The binder covers a mostly helical face of the SANT/Myb domain from Hexamita inflata, where exposed aromatic rings lie among positively charged and polar side chains. It is a minibinder of 74 residues.

Target sequence: MDLQLYFGMRQSKERSLWSFNEDQLLLKYVKELGQNNYNQIANLLTSKTNKQVYFRLRYLKQLFVQKRTEQRTRNMYRGWFEFFEQV

Starting binder: SLEAILKVDDPEAKIVVAVAADAILASKADGASGDDDDGAAGMKFTAEDVEDFLDQFPEVPEEAKQAIIELAAS

Predicted complex (target, then binder):
Amino acid sequence: MDLQLYFGMRQSKERSLWSFNEDQLLLKYVKELGQNNYNQIANLLTSKTNKQVYFRLRYLKQLFVQKRTEQRTRNMYRGWFEFFEQV
Amino acid sequence: SLEAILKVDDPEAKIVVAVAADAILASKADGASGDDDDGAAGMKFTAEDVEDFLDQFPEVPEEAKQAIIELAAS
Repeated sequence: MDLQLYFGMRQSKERSLWSFNEDQLLLKYVKELGQNNYNQIANLLTSKTNKQVYFRLRYLKQLFVQKRTEQRTRNMYRGWFEFFEQV
Repeated sequence: SLEAILKVDDPEAKIVVAVAADAILASKADGASGDDDDGAAGMKFTAEDVEDFLDQFPEVPEEAKQAIIELAAS
């Protein structure tokens, strides 16, 4: 197994994952720029592509719809609840 | 392969599958003359892009992940 290839694949996977801080920045930029500006939001994040931003936003939006009635998850996503409730 | 996707019962896994399927359909429809999504304009999602998203969610059955990746590649 080529260790350099393995580590390169691992680093790519780690960059696709979303940390709590990256989710917070995503919410901030969506509020400032609008949810359809995937290219601009990705440029500000620098760690994510526009496709990754698209997927994350769609996932979080559906997750919010599913979890808005579950109280134990509501505090974790409080910023998202406030944002999506404005719609 | 479509049956593997439809067999997903976990609500969280269903969200992941739905997001991936919607992205694939939007990407394949962009060549049509009818504009149906300005937010995704110009984006095409390859099988690699879909696989990258699905890899974040081990709760999605592998059979379903493979069916979705094949759909993206078709």

All structures and outcomes here are computed, so experiments might tell a different story. Each candidate carries a few swaps in the binder and is compared with the incumbent, the best design so far. Swaps carry forward only when their candidate becomes the incumbent.

## Candidate 1

The binder's Lys44 hydrogen-bonds through its backbone to target Lys51, Asp52 bonds to target Ser16 and Gln52, and Phe53 rests on target Phe55 and Tyr59. Do p.Lys44Leu, p.Asp52Ser and p.Phe53Ile make a better, worse or equivalent binder?

Prediction: Equivalent. Ser52 loses the hydrogen bonds and Ile53 keeps only target Phe55. The bond at position 44 survives, presumably because it needs no particular side chain.

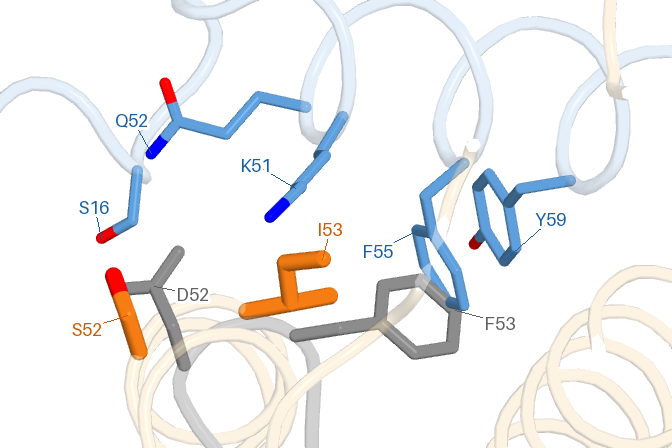
Swaps p.Phe53Ile and p.Asp52Ser near target Ser16, Gln52, Phe55 and Tyr59, with old side chains gray, new ones orange and target residues blue. Each close-up shows one of several predicted models, with close polar atoms joined by dashes; the text goes by what most predictions agree on, which may be fewer bonds.

## Candidate 2

The binder's Phe53 and Phe57 both lean on target Tyr59. Do p.Phe53Val and p.Phe57Leu compromise binding?

Prediction: Yes, modelled binding is compromised. Both smaller side chains contact target Phe55 and leave Tyr59. Withdrawing two aromatic partners from that tyrosine may cost more than withdrawing one.

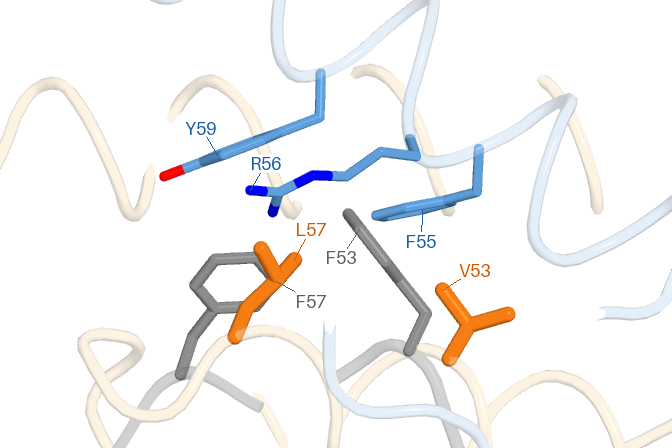
Swaps p.Phe53Val and p.Phe57Leu beside target Phe55 and Tyr59.

## Candidate 3

Binder Ile15 nestles among target Tyr59, Gln62, Leu63 and Gln66, Ala20 grazes target Phe55, and Phe57 meets target Tyr59. Should you expect p.Ile15Met, p.Ala20Arg and p.Phe57Ile to boost binding?

Prediction: No, expect a steep decline. Met15 loses target Tyr59, Ile57 still touches it, and Arg20 finds no lasting partner. Poorer packing around the tyrosine is a plausible cause.

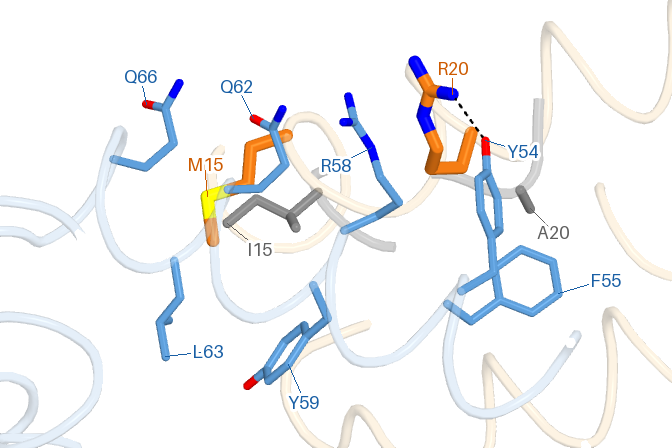
Swaps p.Ile15Met and p.Ala20Arg with target Phe55, Tyr59, Gln62, Leu63 and Gln66.

## Candidate 4

Binder Lys44 bonds to target Lys51, Phe45 lies against target Lys51, Tyr54 and Phe55, and Phe53 spans target Phe55 and Tyr59. Following p.Lys44Met, p.Phe45Trp and p.Phe53Val, how does binding compare with the incumbent's?

Prediction: It is expected to be comparable. Met44 and Trp45 preserve their loop's contacts, while Val53 trades target Tyr59 for Gln52. Position 53 apparently can do without a ring.

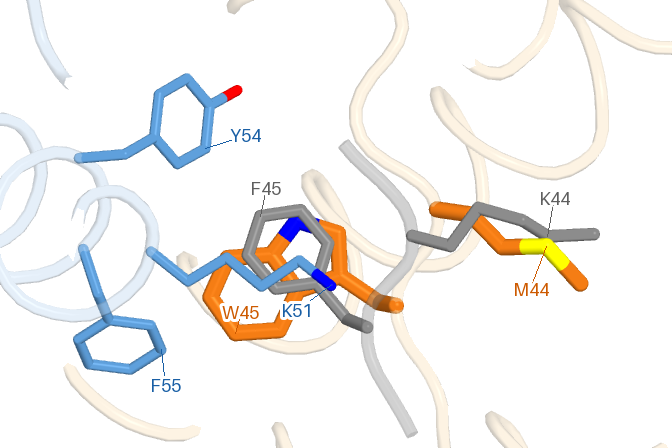
Swaps p.Phe45Trp and p.Lys44Met beside target Lys51, Tyr54 and Phe55.

## Candidate 5

In the binder's long loop, Gly39 brushes target Asn36 and Ala40 brushes target Tyr38. How would you rate p.Gly39Asp with p.Ala40Gly: better, worse or equivalent?

Prediction: Equivalent. Both positions remain peripheral, which may explain the indifference, although binder Lys44 loses its backbone hydrogen bond.

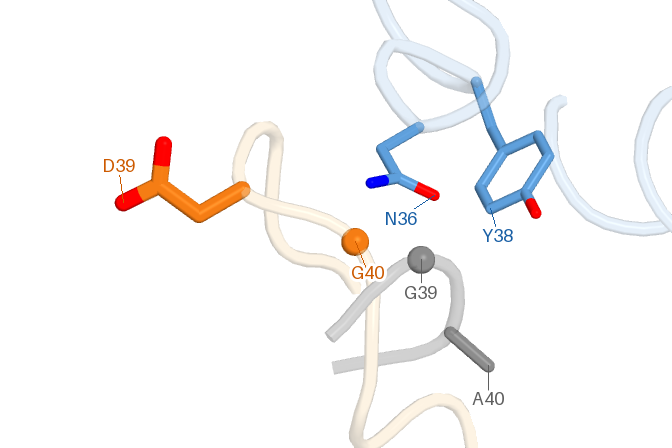
Swaps p.Ala40Gly and p.Gly39Asp near target Asn36 and Tyr38, with the old binder overlaid on the new pose.

## Candidate 6

Binder Glu12 forms a salt bridge with target Lys67, Met43 sits among target Tyr38, Asn50, Lys51 and Tyr54, and Phe53 covers target Phe55 and Tyr59. Does binding suffer with p.Glu12Lys, p.Met43Ile and p.Phe53Val?

Prediction: Yes, computed binding weakens. Lys12 lies against target Tyr59 without the bridge, Ile43 misses target Lys51, and Val53 keeps only target Phe55. Since Val53 is tolerated earlier, the charge reversal and the shorter, branched Ile43 are likelier causes.

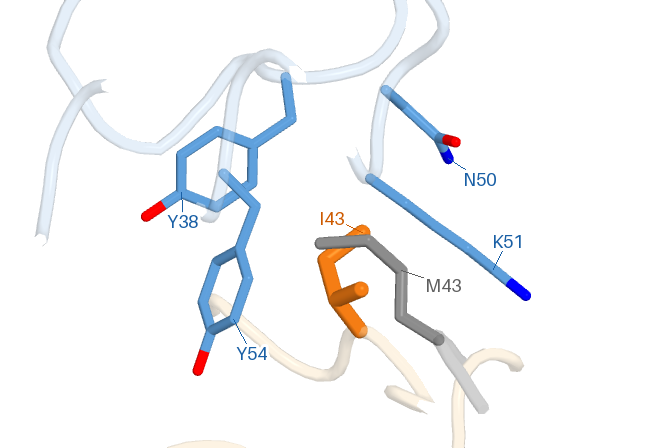
Swap p.Met43Ile among target Tyr38, Asn50, Lys51 and Tyr54.

## Candidate 7

Binder Pro11, in helix 2, only skims target Gln66, as Gly39 does target Asn36. Is a boost likely from p.Pro11Gln and p.Gly39Asn?

Prediction: No, expect no change. Gln11 lies against target Gln66 and hydrogen-bonds to it, while Asn39 has no stable contact. A bond at the rim may merely replace one with water.

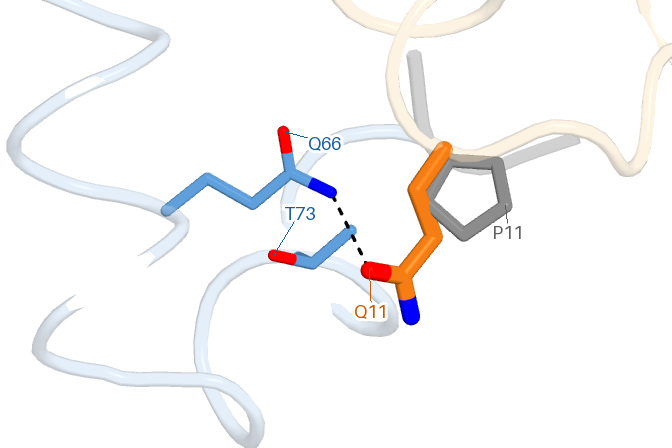
Swap p.Pro11Gln near target Gln66 and Thr73, with the old binder overlaid on the new pose.

## Candidate 8

Binder Ala20 just reaches target Phe55, and Gln56, in helix 3, rests on target Ser16 and Leu17. After p.Ala20Tyr and p.Gln56Met, how does the candidate compare with the incumbent?

Prediction: It binds worse in the model. Met56 keeps both neighbors and Tyr20 presses on target Phe55, but binder Phe53 leaves target Tyr59 and Asp52 loses its bond to target Gln52. The bulky newcomer at position 20 may crowd helix 3.

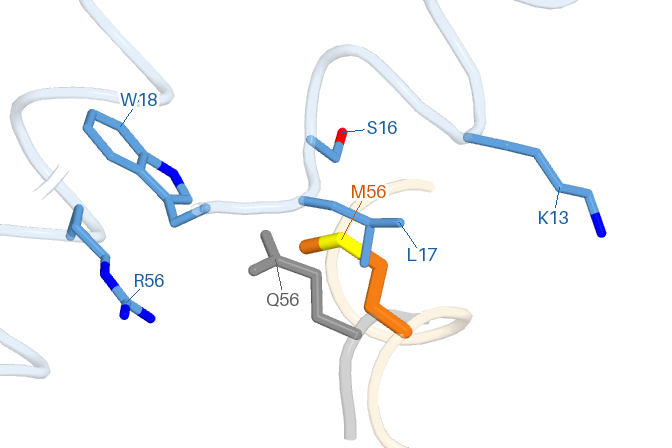
Swap p.Gln56Met beside target Ser16, Leu17 and Trp18.

## Candidate 9

Binder Val19 contacts target Arg58 and Tyr59, whereas binder Asp30 and Glu51 have no regular partners. Is the design better, worse or equivalent with p.Val19Ile, p.Asp30Gly and p.Glu51Lys?

Prediction: Equivalent. Ile19 additionally reaches target Phe55 and Gln62, and the other two stay off the interface. Valine perhaps fills this spot well enough already.

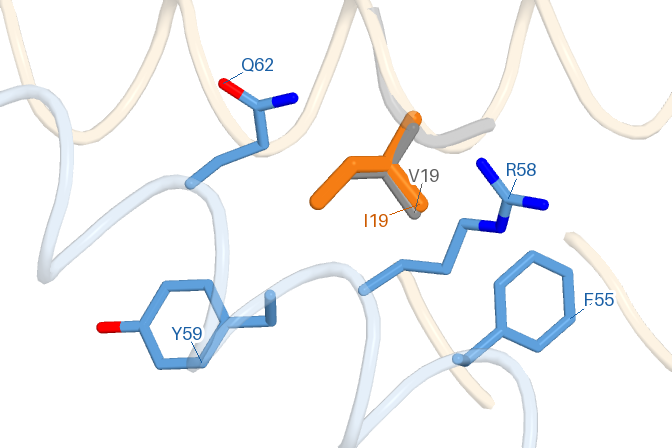
Swap p.Val19Ile with target Phe55, Arg58, Tyr59 and Gln62.

## Candidate 10

Binder Val19 and Phe53 approach target Tyr59 from separate helices. Do p.Val19Met and p.Phe53Ile impair binding?

Prediction: No, modelled binding is intact. Met19 adds target Phe55, while Ile53 exchanges target Tyr59 for Gln52. These positions seem to accept several hydrophobic shapes.

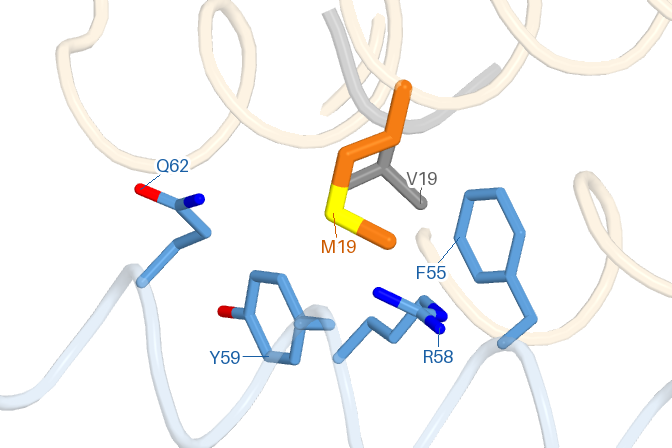
Swap p.Val19Met with target Phe55, Arg58, Tyr59 and Gln62.

## Candidate 11

Neither Ala18, in binder helix 2, nor Glu70, in helix 4, consistently touches the target. Should you expect p.Ala18Arg and p.Glu70Asp to strengthen binding?

Prediction: Yes, a boost is expected, and this becomes the incumbent. Arg18 grazes target Gln62 and Asp70 stays out of contact, so the contacts offer little explanation.

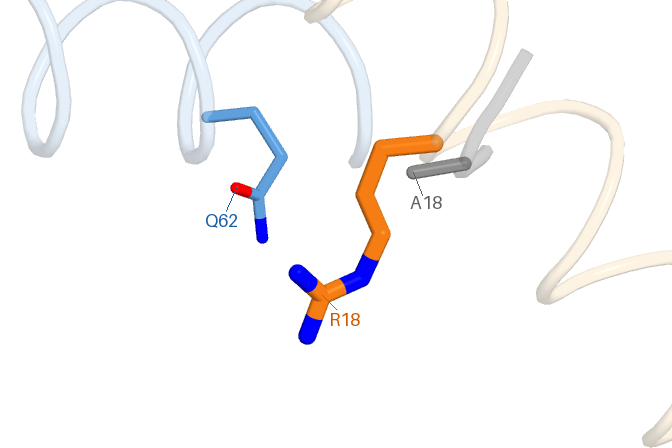
Swap p.Ala18Arg beside target Gln62.

## Candidate 12

Binder Phe45 covers target Lys51, Tyr54 and Phe55, Asp52 bonds to target Gln52, and Phe57 meets target Tyr59. Following p.Phe45Ser, p.Asp52Glu and p.Phe57Met, how does binding compare?

Prediction: It is computed to be weaker than the incumbent's. Glu52 keeps the bond and adds target Ser16, but Ser45 and Met57 scarcely reach target Phe55 and Tyr59, respectively. Lost hydrophobic cover is the likely cost.

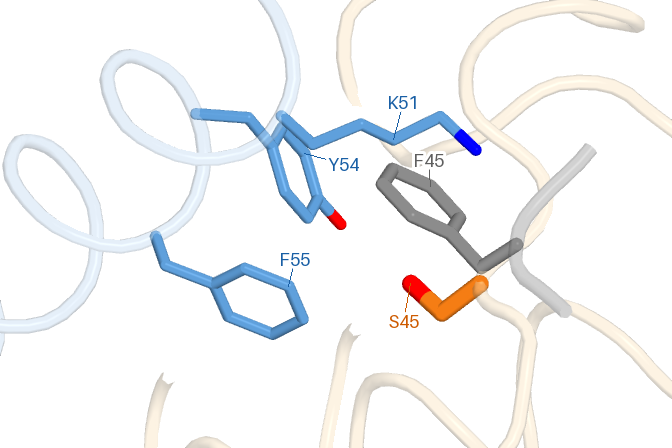
Swap p.Phe45Ser beside target Lys51, Tyr54 and Phe55.

## Candidate 13

Binder Gly39 and Ala40 skim the target around Asn36 and Tyr38, and binder Asp52 bonds to target Gln52. Do p.Gly39Tyr, p.Ala40Ser and p.Asp52Gln give a better, worse or equivalent binder?

Prediction: Better, and it takes over as incumbent. Binder Gln52 keeps the hydrogen bond and settles against target Ser16, while the two loop contacts stay faint. The longer, neutral amide may suit this polar edge, though its contribution is not isolated.

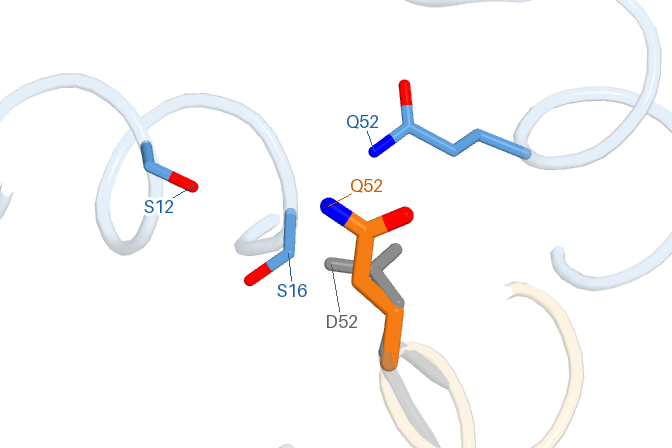
Swap p.Asp52Gln near target Ser16 and Gln52.

## Candidate 14

Binder Glu12 pairs with target Lys67, Met43 fills the niche by target Tyr38 and Tyr54, and Phe53 spans target Phe55 and Tyr59. Do p.Glu12Ile, p.Met43Ala and p.Phe53Ile compromise binding?

Prediction: Yes, expect weaker binding. Ile12 cannot form the salt bridge, Ala43 hardly reaches target Asn50 and Lys51, and Ile53 keeps only target Phe55. With Ile53 tolerated elsewhere, suspicion again falls on positions 12 and 43.

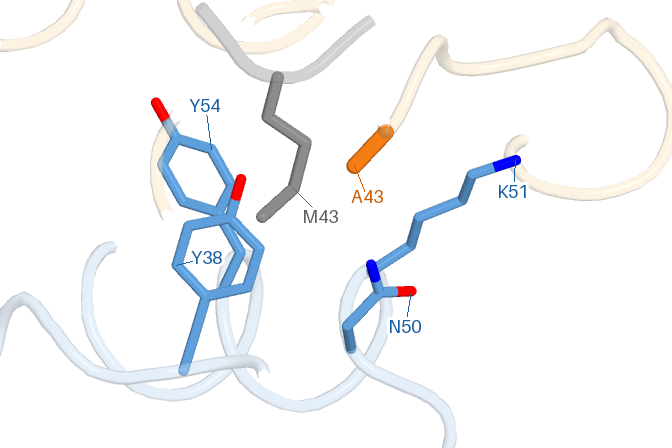
Swap p.Met43Ala among target Tyr38, Asn50, Lys51 and Tyr54.

## Candidate 15

Binder Asp30 lies off the interface, Ser40 brushes target Tyr38, and Phe45 contacts target Lys51, Tyr54 and Phe55. Are p.Asp30Gly, p.Ser40Ala and p.Phe45Leu likely to boost binding?

Prediction: Yes, modelled binding improves, making this the incumbent. Leu45 holds target Tyr54 and Phe55, while Gly30 and the restored Ala40 make no lasting contact. Leucine may fit the two rings more comfortably, but the contacts alone do not explain the gain.

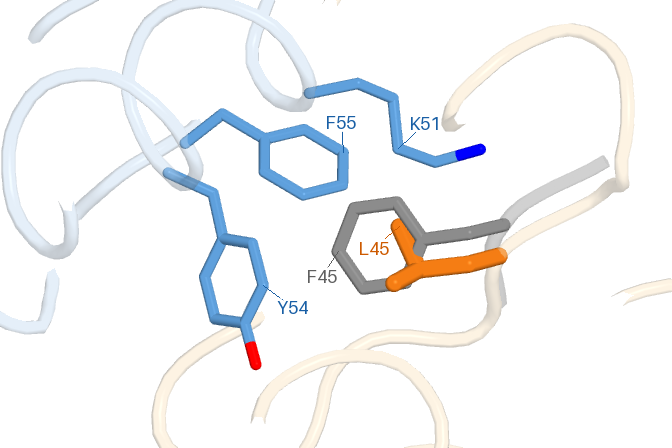
Swap p.Phe45Leu beside target Lys51, Tyr54 and Phe55.

## Candidate 16

Binder Asp38 grazes target Asn36, Tyr38 and Asn39, Asp49 forms a salt bridge with target Lys51, and Phe57 rests on target Tyr59. After p.Asp38Pro, p.Asp49Glu and p.Phe57Ile, how does the candidate compare with the incumbent?

Prediction: It is expected to bind far worse. The binder shifts on the target, and although Glu49 keeps the bridge, Pro38 and Ile57 lose touch. The missing ring is a recurring suspect, and proline may also constrain the loop.

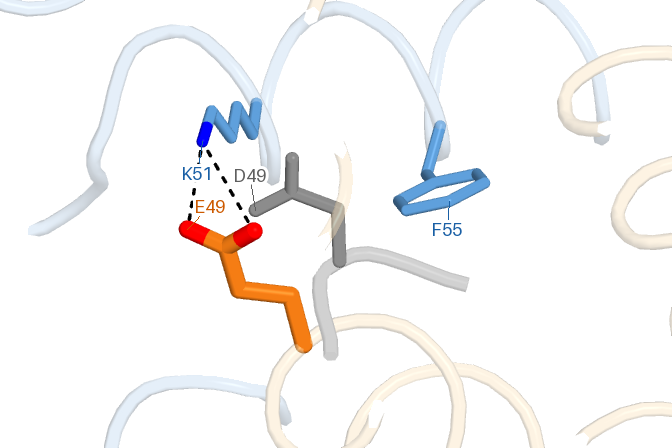
Swap p.Asp49Glu near target Lys51 and Phe55.

## Candidate 17

Binder Asp38 skims the target near Tyr38, Leu45 contacts target Tyr54 and Phe55, and Asp49 pairs with target Lys51. How would you rate p.Asp38Ile, p.Leu45Ile and p.Asp49Tyr: better, worse or equivalent?

Prediction: Far worse. No reliable bound arrangement emerges, so new contacts cannot be read. Tyrosine cannot replace the charge that pairs with target Lys51, which may contribute.

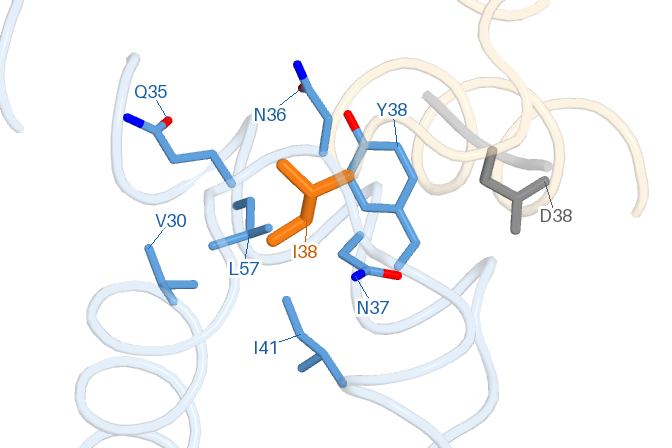
Swap p.Asp38Ile near target Asn36 and Tyr38, with the candidate overlaid on the earlier design's pose.

## Candidate 18

Binder Asp22 lightly touches target Arg58, Leu45 sits on target Tyr54 and Phe55, and binder Glu59 has no regular partner. Do p.Asp22Val, p.Leu45Phe and p.Glu59Gln hurt binding?

Prediction: Yes, computed binding declines. Phe45 regains target Lys51, Val22 remains marginal and Gln59 stays clear, but binder Ile15 loses target Gln62 and Val19 loses target Tyr59. Looser packing there, or two fewer acids to attract a positive surface, could be responsible.

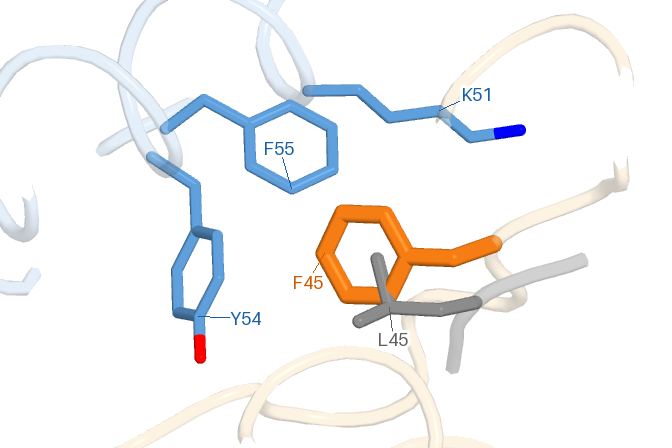
Swap p.Leu45Phe beside target Lys51, Tyr54 and Phe55.

## What the target wants

Candidate 15 is the best overall and is predicted to bind far better than the start. It carries p.Ala18Arg, p.Asp30Gly, p.Gly39Tyr, p.Phe45Leu, p.Asp52Gln and p.Glu70Asp.

Final binder: SLEAILKVDDPEAKIVVRVAADAILASKAGGASGDDDDYAAGMKLTAEDVEQFLDQFPEVPEEAKQAIIDLAAS

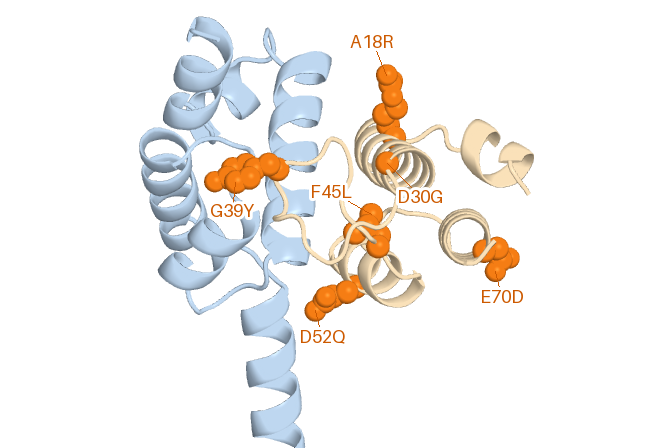
The final complex, with the target pale blue, the binder pale orange and side chains that differ from the start as orange spheres.

The predictions favor hydrophobic cover for target Tyr54, Phe55 and Tyr59, supplied by binder Ile15, Val19, Ala23, Met43, Leu45, Phe53 and Phe57. Positions 19, 45 and 53 accept several nonpolar side chains. Position 57 appears to need its ring, since every candidate replacing it fares worse, though always alongside other swaps.

Around that core, they favor acids at binder positions 12 and 49 facing target Lys67 and Lys51, a long, flexible methionine at 43, and glutamines at 52 and 56 along the polar edge. They argue against bulk at position 20, a small polar residue at 45, and giving up either salt bridge, with each caution inferred from swaps made in combination.